Designing a minibinder for an HNH endonuclease

The target is an HNH endonuclease from Actinomycetota, or possibly one domain of it.

Target sequence: MDGAGGVTDVLARIRAGRPAPAQAGERCEMCAEPIADQHQHVVNVEGRQLMCVCRGCYLLFTGTEAELRYRAVPDRYLAFDDFSLDRPLWEALQIPVGLAFFFHNSAMDRTVAFYPGPAGATESELDLSAWSDLRAADPRVDMPAADTEALLVRVAADHSAPRAYLLPIDACYEFVGRLRMLWRGFDGGQDVRSYIDEFFELLDARSRRVERP

Its binding site combines a loop bearing Trp183 and Phe186, loops around Pro96 and Pro118, strands containing Phe114 and Ala121, and a helical face from Tyr173 to Met181. Charged residues, including Glu125 and Arg193, accompany these largely nonpolar surfaces.

The binder has 75 residues and four helices, and starts as: KIKLPKEAYKIIRNPDDAAMYYFLAYGEDITPEIEEELKEFYEENIAGEEFDEEDYERDNGWYNSYVDRYMRRYR

This is the structural model for those sequences.
């Protein structure tokens, strides 16, 4: 008991593992049943927020989506081979860092961009003309489902070999949260750099490849 | 010398925030020289400006409420 509380907490933070669950864990936000630490999510479309849900409640929202207020976050990962993005187009999107997430919010009927920052996710002002040019350059940017999936773009400082993925919105929030926890100020960003590299390696391994049309 | 986008000025609350943006923008480690430039950047462009925490939470907090809840498990 004593070793499990102190040592396990430290190991869980360092290794991203978990101790034996305490019975004060999370509950489904729809039916209040206890749920595991690893669980599924539903988007409240109009509230623009994720809800932690049990498997049963999750399944209620996996069907037709046009009129639903809640939509199940899918488990789909795609990597877009030979993504079409040059430096002028990236600069026109006005993203201040080398990676961003783009998703369509159906309640607002617009695409938003956000990127990681010190307080978590930061919404960027998205230039509609630049976004339209990106869609014209690579139609795969339209493949992510509204509200529940995002386009992730990573660009190197020299703008060579841009990388793009389709992934679930809850994975995006986890990524941003991890970066925020790992940031150590002026001590450098080795933990953050390592995590970013690991995330993209995992993403490459998990994603089905989609060739340019 | 150091330039950050106008959007970043709204959420930089201290020099460490500026360092995070620099690291994410350039992918480079913070050398002592860069650290000094970032502190000067903050003092010249941001320090003394009012940071509106409530405006920031209103504009960006909806994305981050889940992040806070999710990360609670790892604290």
């Amino acid at each position: 008991m004593d070793g499990a509380g102190g040592v396990t907490d430290v190991l869980a933070r360092i290794r991203a593992g978990r101790p034996a669950p305490a019975q004060a864990g999370e509950r489904c936000e729809m039916c209040a049943e206890p749920i595991a630490d690893q669980h599924q999510h539903v988007v409240n479309v109009e509230g623009r927020q994720l809800m932690c849900v049990c498997r049963g409640c999750y399944l209620l929202f996996t069907g037709t989506e046009a009129e639903l207020r809640y939509r199940a976050v899918p488990d789909r990962y795609l990597a877009f081979d030979d993504f079409s993005l040059d430096r002028p187009l990236w600069e026109a999107l006005q993203i201040p860092v080398g990676l961003a997430f783009f998703f369509h919010n159906s309640a607002m009927d617009r695409t938003v961009a956000f990127y990681p920052g010190p307080a978590g996710a930061t919404e960027s002002e998205l230039d509609l003309s630049a976004w339209s040019d990106l869609r014209a350059a690579d139609p795969r940017v339209d493949m992510p489902a509204a509200d529940t999936e995002a386009l992730l773009v990573r660009v190197a400082a020299d703008h060579s070999a841009p990388r793009a993925y389709l992934l679930p919105i809850d994975a995006c929030y986890e990524f941003v949260g991890r970066l925020r926890m790992l940031w150590r100020g002026f001590d450098g960003g080795q933990d953050v750099r390592s995590y970013i590299d690991e995330f993209f390696e995992l993403l490459d391994a998990r994603s089905r490849r989609v060739e340019r049309p | 010398k150091i330039k950050l986008p106008k959007e970043a000025y709204k959420i930089i609350r201290n020099p460490d925030d500026a360092a995070m943006y620099y690291f994410l923008a350039y992918g480079e480690d913070i050398t002592p020289e860069i650290e000094e430039e970032l502190k000067e950047f903050y003092e010249e462009n941001i320090a003394g400006e009012e940071f509106d925490e409530e405006d920031y939470e209103r504009d960006n907090g909806w994305y981050n409420s889940y992040v806070d809840r999710y990360m609670r498990r790892y604290r």

All structures and outcomes here are predictions from a structural model, plausible but untested by experiment. Each mutant makes one replacement in the incumbent, the best design so far, and is judged against it.

Problem. Binder Asp59, in helix 4, only grazes target Glu123. Could leucine in place of Asp59 give a tighter hold on the target?

Solution. No, the predicted hold is looser, and the starting design remains the incumbent. The mutant has no reliable modeled placement, so its contacts cannot explain the loss.

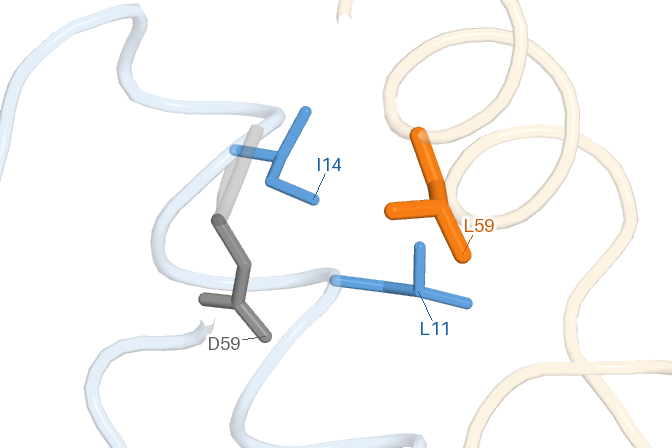
Leucine (orange) in place of binder Asp59 (gray), with target Leu11 and Ile14 (blue) and the old binder laid onto the new pose. In every panel, a dashed line is a polar contact in that particular model; the discussion ignores those that don't recur across predictions.

Problem. Binder Glu28, in a loop, brushes target Arg193. Should arginine in place of Glu28 be considered a downgrade?

Solution. No, it is predicted to be a lateral move, and Glu28 stays. Arginine also makes only glancing contact with Arg193, which may be why reversing the charge matters little.

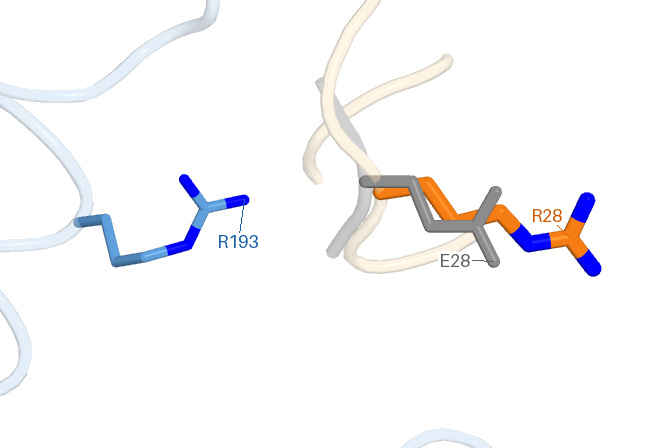
Arginine in place of binder Glu28, with target Arg193.

Problem. Binder Leu24, in helix 2, rests against target Val97 and Pro116 and forms a backbone-to-backbone hydrogen bond with target Gly98. Does arginine in place of Leu24 favor or disfavor binding?

Solution. It disfavors predicted binding, so Leu24 stays. No trustworthy bound arrangement emerges, but a long, charged side chain probably suits this nonpolar patch poorly.

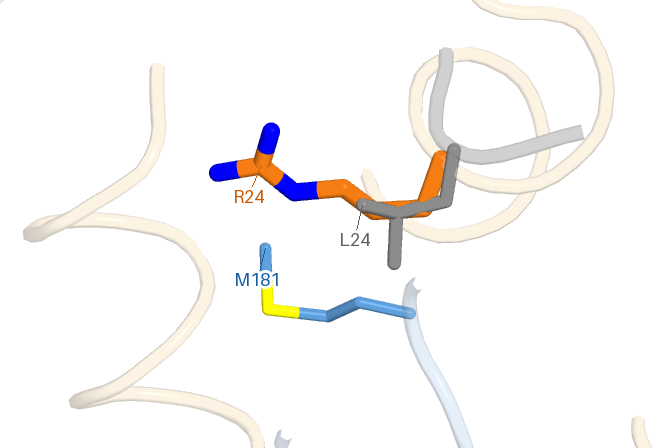
Arginine in place of binder Leu24, with target Met181 and the old binder laid onto the new pose.

Problem. Binder Tyr63, in helix 4, lies against target Phe103, Phe114, Ala121 and Tyr173. Can we order proline in place of Tyr63 without worrying about losing binding?

Solution. Yes, binding is expected to improve, and this mutant becomes the incumbent. Proline keeps only Ala121 as a partner. However, binder Asn64 now meets Ala121 too and hydrogen-bonds to the backbone of target Ala119, while binder Tyr70 reaches target Leu50. Although proline often disrupts helices, removing the bulky ring may let its neighbors settle closer.

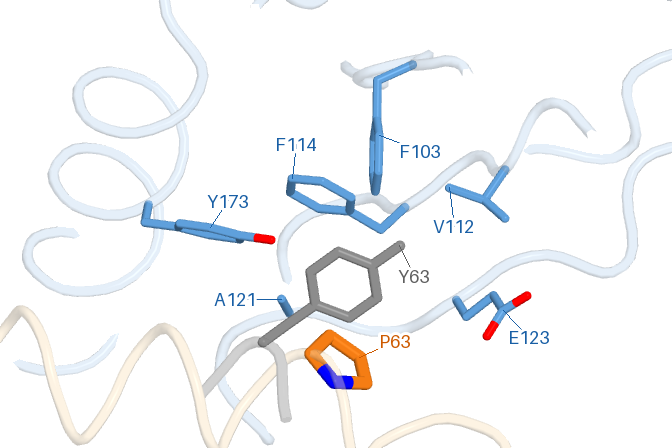
Proline in place of binder Tyr63, with target Phe103, Phe114, Ala121 and Tyr173.

Problem. Binder Arg73, late in helix 4, hydrogen-bonds to the backbone of target Asp37. Should leucine in place of Arg73 go into an affinity-maturation round?

Solution. It is optional, since predicted binding is about the same, and the incumbent keeps Arg73. Leucine touches target Glu26, His39 and Cys52, and the binder shifts. Binder Glu7 gains contacts with target Pro96, Tyr115 and Glu125, while binder Ile11, Pro15 and Asp16 lose contacts. The gains and losses may cancel.

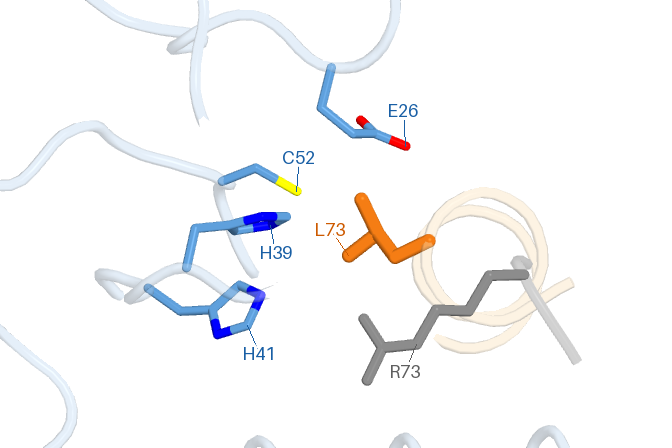
Leucine in place of binder Arg73, with target Glu26, His39, His41 and Cys52 and the old binder laid onto the new pose.

Problem. Binder Ala25, in helix 2, lightly touches target Pro96, Val97, Gly98 and Ala157. Could methionine in place of Ala25 tighten the hold?

Solution. No, the predicted hold is far looser, and Ala25 stays. The mutant cannot be placed with confidence. Perhaps there is too little room for methionine, since light contact need not mean an empty pocket.

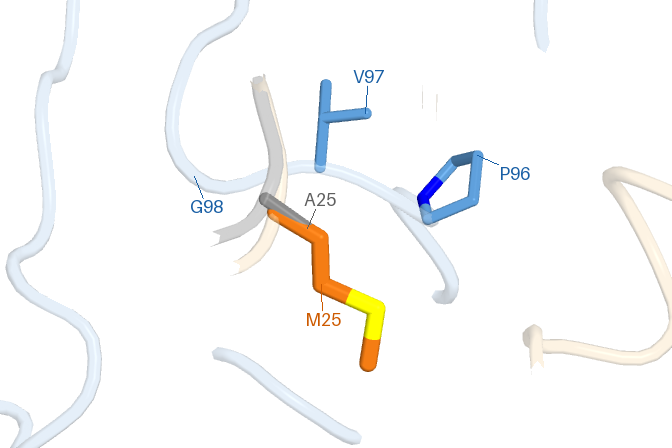
Methionine in place of binder Ala25, with target Pro96, Val97 and Gly98.

Problem. Binder Leu38, in helix 3, presses against target Phe186. Is alanine in place of Leu38 a downgrade from the incumbent?

Solution. Yes, a large predicted downgrade, so Leu38 stays. No dependable complex emerges. Shortening the side chain probably removes nonpolar support for the Phe186 ring, and might also loosen the binder's own fold.

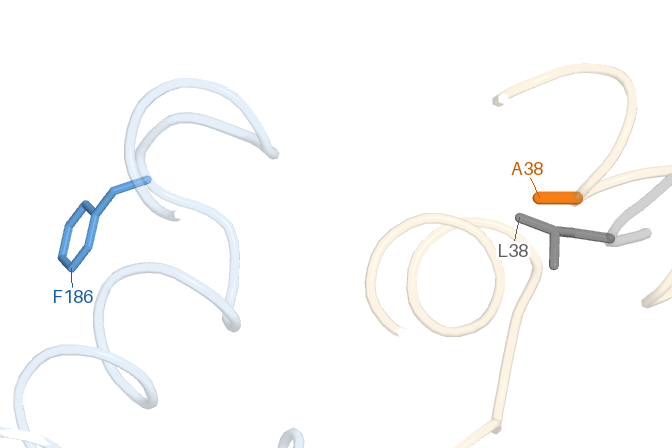
Alanine in place of binder Leu38, with target Phe186.

Problem. Binder Asp29, in a loop, forms a salt bridge with target Arg193. Does glutamate in place of Asp29 favor or disfavor binding?

Solution. It is predicted to do neither, and Asp29 stays. The longer acid merely skims target Gln190 and Arg193. Losing the bridge at no evident cost suggests that it contributes little.

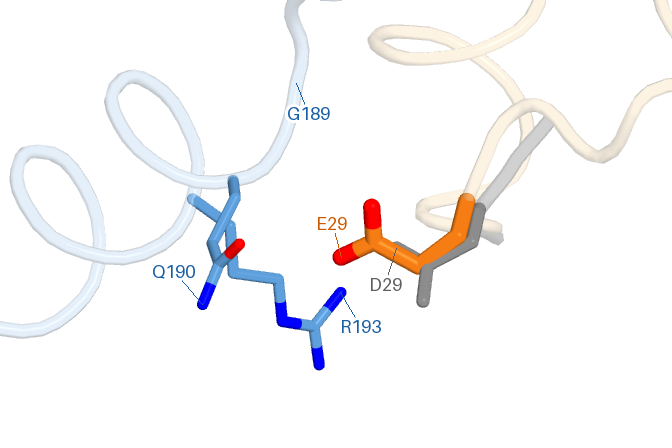
Glutamate in place of binder Asp29, with target Gly189, Gln190 and Arg193.

Problem. Binder Lys10, in helix 1, has no consistent contact with the target. Can we order asparagine in place of Lys10 without sacrificing binding?

Solution. Yes, binding is expected to hold steady, though the incumbent keeps Lys10. Asparagine finds no lasting partner either, which probably explains the tolerance, despite some reshuffled contacts elsewhere.

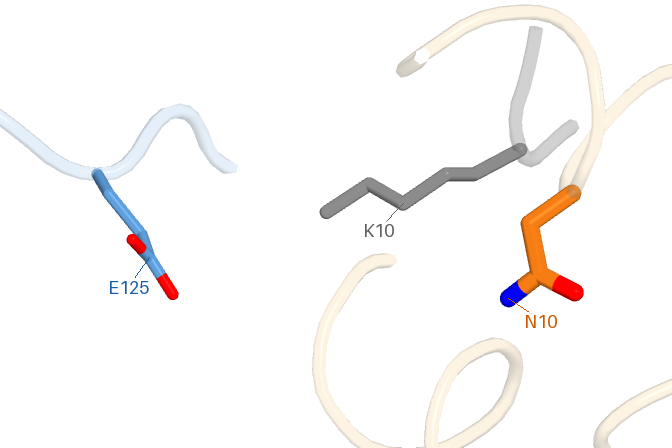
Asparagine in place of binder Lys10, with target Glu125.

Problem. Binder Ala19, in helix 2, sits against target Phe186. Does methionine in place of Ala19 belong in an affinity-maturation round?

Solution. No, it seems to undermine modeled binding, and Ala19 stays. Methionine still meets Phe186, but binder Pro15 and Asp16 lose that ring, and binder Leu24 loses target Pro116. The larger side chain may push helix 2 out of position, outweighing new contacts made by binder Pro63 and Tyr66.

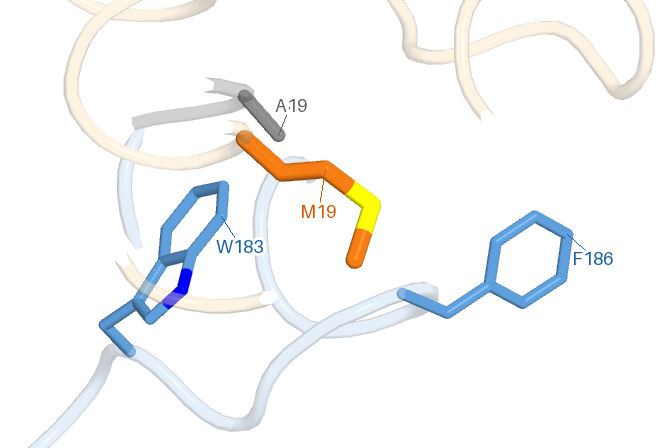
Methionine in place of binder Ala19, with target Trp183 and Phe186.

Problem. Binder Arg73 still hydrogen-bonds from helix 4 to the backbone of target Asp37. Could histidine in place of Arg73 give a tighter hold?

Solution. No, the computed hold is looser, so Arg73 stays. Histidine touches and hydrogen-bonds to target Glu26, but packing is lost between binder Tyr70 and target Leu50, and between binder Tyr74 and target Arg178. Since leucine is tolerated here, these losses are a likelier cause than the missing arginine.

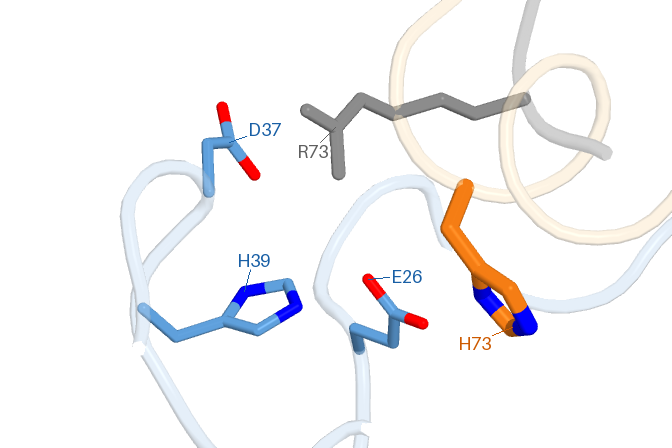
Histidine in place of binder Arg73, with target Glu26, Asp37 and His39.

Problem. In the incumbent, which carries Pro63, binder Asp59 in helix 4 forms a backbone-to-backbone hydrogen bond with target Glu123. Should leucine in place of Asp59 be considered a downgrade in this setting?

Solution. No, it is a predicted upgrade and becomes the incumbent. Leucine keeps the backbone bond and leans on target Glu125, which gains a salt bridge with binder Lys10. Binder Glu7 and Ile11 also reach target Gln94 and Tyr115, respectively.

The same replacement fares worse in the starting design, which differs only at position 63. Pro63 may seat this stretch so that removing a negative charge near the target's glutamates becomes useful. A replacement's value can depend on its neighbors.

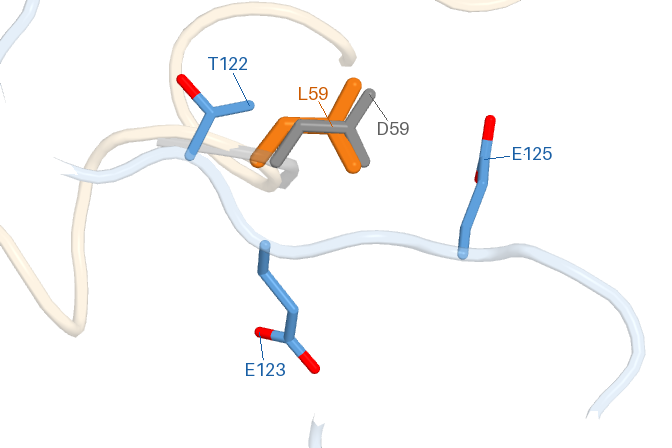
Leucine in place of binder Asp59, with target Thr122, Glu123 and Glu125.

Problem. Binder Met20, in helix 2, nestles among target Gly117, Pro118, Leu179 and Trp183. Does leucine in place of Met20 favor or disfavor binding?

Solution. It strongly disfavors predicted binding, and Met20 stays. Leucine keeps the other partners but misses Leu179, while binder Glu7 loses target Gln94 and binder Tyr21 loses target Gly117. Methionine's longer, flexible chain may fit where branched leucine cannot, although these modest changes do not fully explain so large a drop.

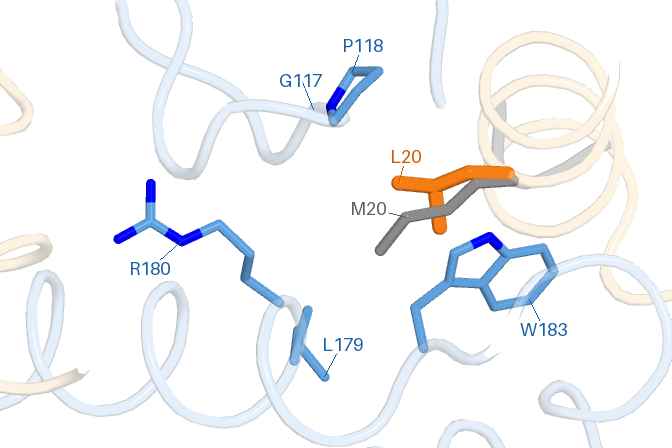
Leucine in place of binder Met20, with target Gly117, Pro118, Leu179 and Trp183.

Problem. Binder Glu35, in helix 3, lies alongside target Phe186. Can we order serine in place of Glu35 without fear of losing binding?

Solution. No, binding is expected to drop, so Glu35 stays. Serine still touches Phe186, but binder Glu7 and Ile11 lose target Gln94 and Tyr115. The shorter side chain may cradle the ring differently and subtly alter how helix 1 sits.

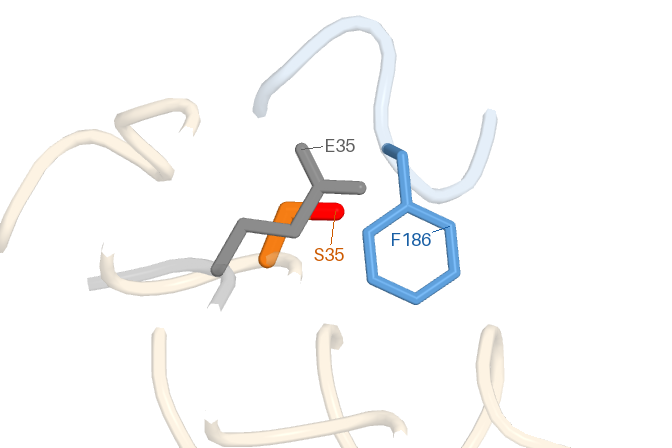
Serine in place of binder Glu35, with target Phe186.

Problem. Consider the same helix 3 position beside target Phe186. Should lysine in place of binder Glu35 go into an affinity-maturation round?

Solution. No, it appears to weaken predicted binding, and Glu35 again stays. Lysine keeps the Phe186 contact, and binder Arg73 gains a salt bridge to target Glu26, but binder Glu7 and Lys10 lose their links to target Gln94 and Glu125. With serine and lysine both worse, length alone seems insufficient, and glutamate's charge may matter.

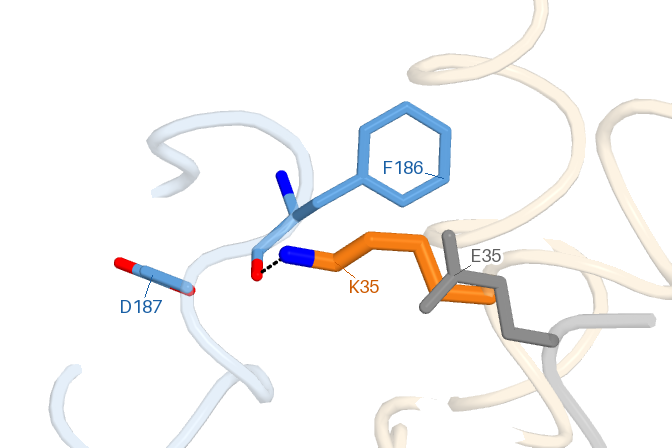
Lysine in place of binder Glu35, with target Phe186 and Asp187.

Problem. Binder Tyr21, in helix 2, contacts target Val97, Tyr115, Gly117 and Pro118. Could methionine in place of Tyr21 give a tighter hold?

Solution. Yes, the predicted hold is tighter, and this mutant becomes the incumbent. Methionine keeps Val97 and Pro118, gives up Tyr115 and Gly117, and adds target Pro96, which binder Glu7 now touches too. A flexible nonpolar chain may follow these loops better than a rigid ring. Binder Met20 loses target Leu179, suggesting that this contact is not essential by itself.

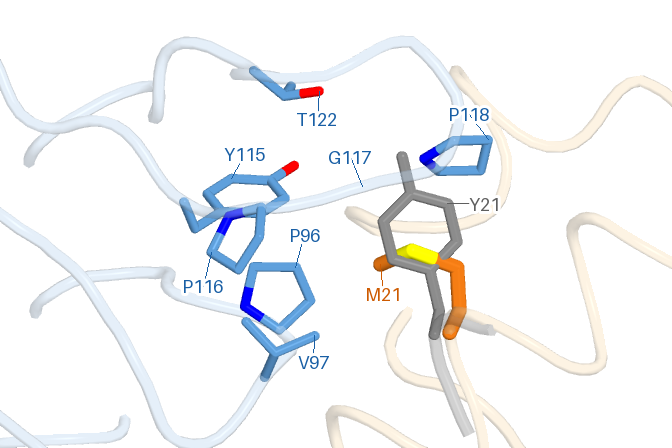
Methionine in place of binder Tyr21, with target Pro96, Val97, Tyr115, Gly117 and Pro118.

The best design overall carries methionine in place of Tyr21, leucine in place of Asp59 and proline in place of Tyr63. It is predicted to be far better than the start, and its interface is modeled with confidence.

Final sequence: KIKLPKEAYKIIRNPDDAAMMYFLAYGEDITPEIEEELKEFYEENIAGEEFDEEDYERLNGWPNSYVDRYMRRYR

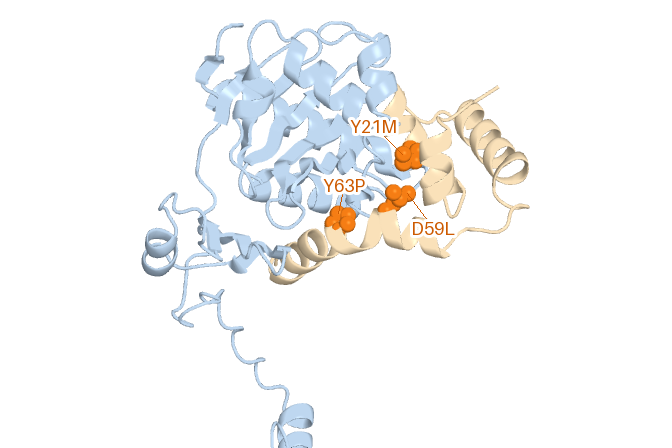
The final complex, with the target pale blue, the binder pale orange and the side chains that differ from the start as orange spheres.

What does this target want from a binder? The predictions favor a closely fitted cradle around target Phe186, with small Ala19, nonpolar Leu38 and acidic Glu35 on the binder. Along binder helix 2, they favor flexible methionines at 20 and 21, nonpolar Leu24 and small Ala25 against the target's proline-bearing loops.

In binder helix 4, they favor compact Pro63 and, in its company, Leu59. Binder Asn64 then bonds to the target backbone, while Trp62, Tyr66, Tyr70 and Tyr74 supply aromatic contacts that no replacement here tests. Binder positions 28 and 29 look tolerant, as does position 10 before its salt bridge forms, and position 73 accepts arginine or leucine better than histidine.

The predictions argue against adding bulk at binder positions 19 or 25, putting a positive charge at 24, substituting branched leucine at 20, shortening 38, or trading the glutamate at 35 for serine or lysine.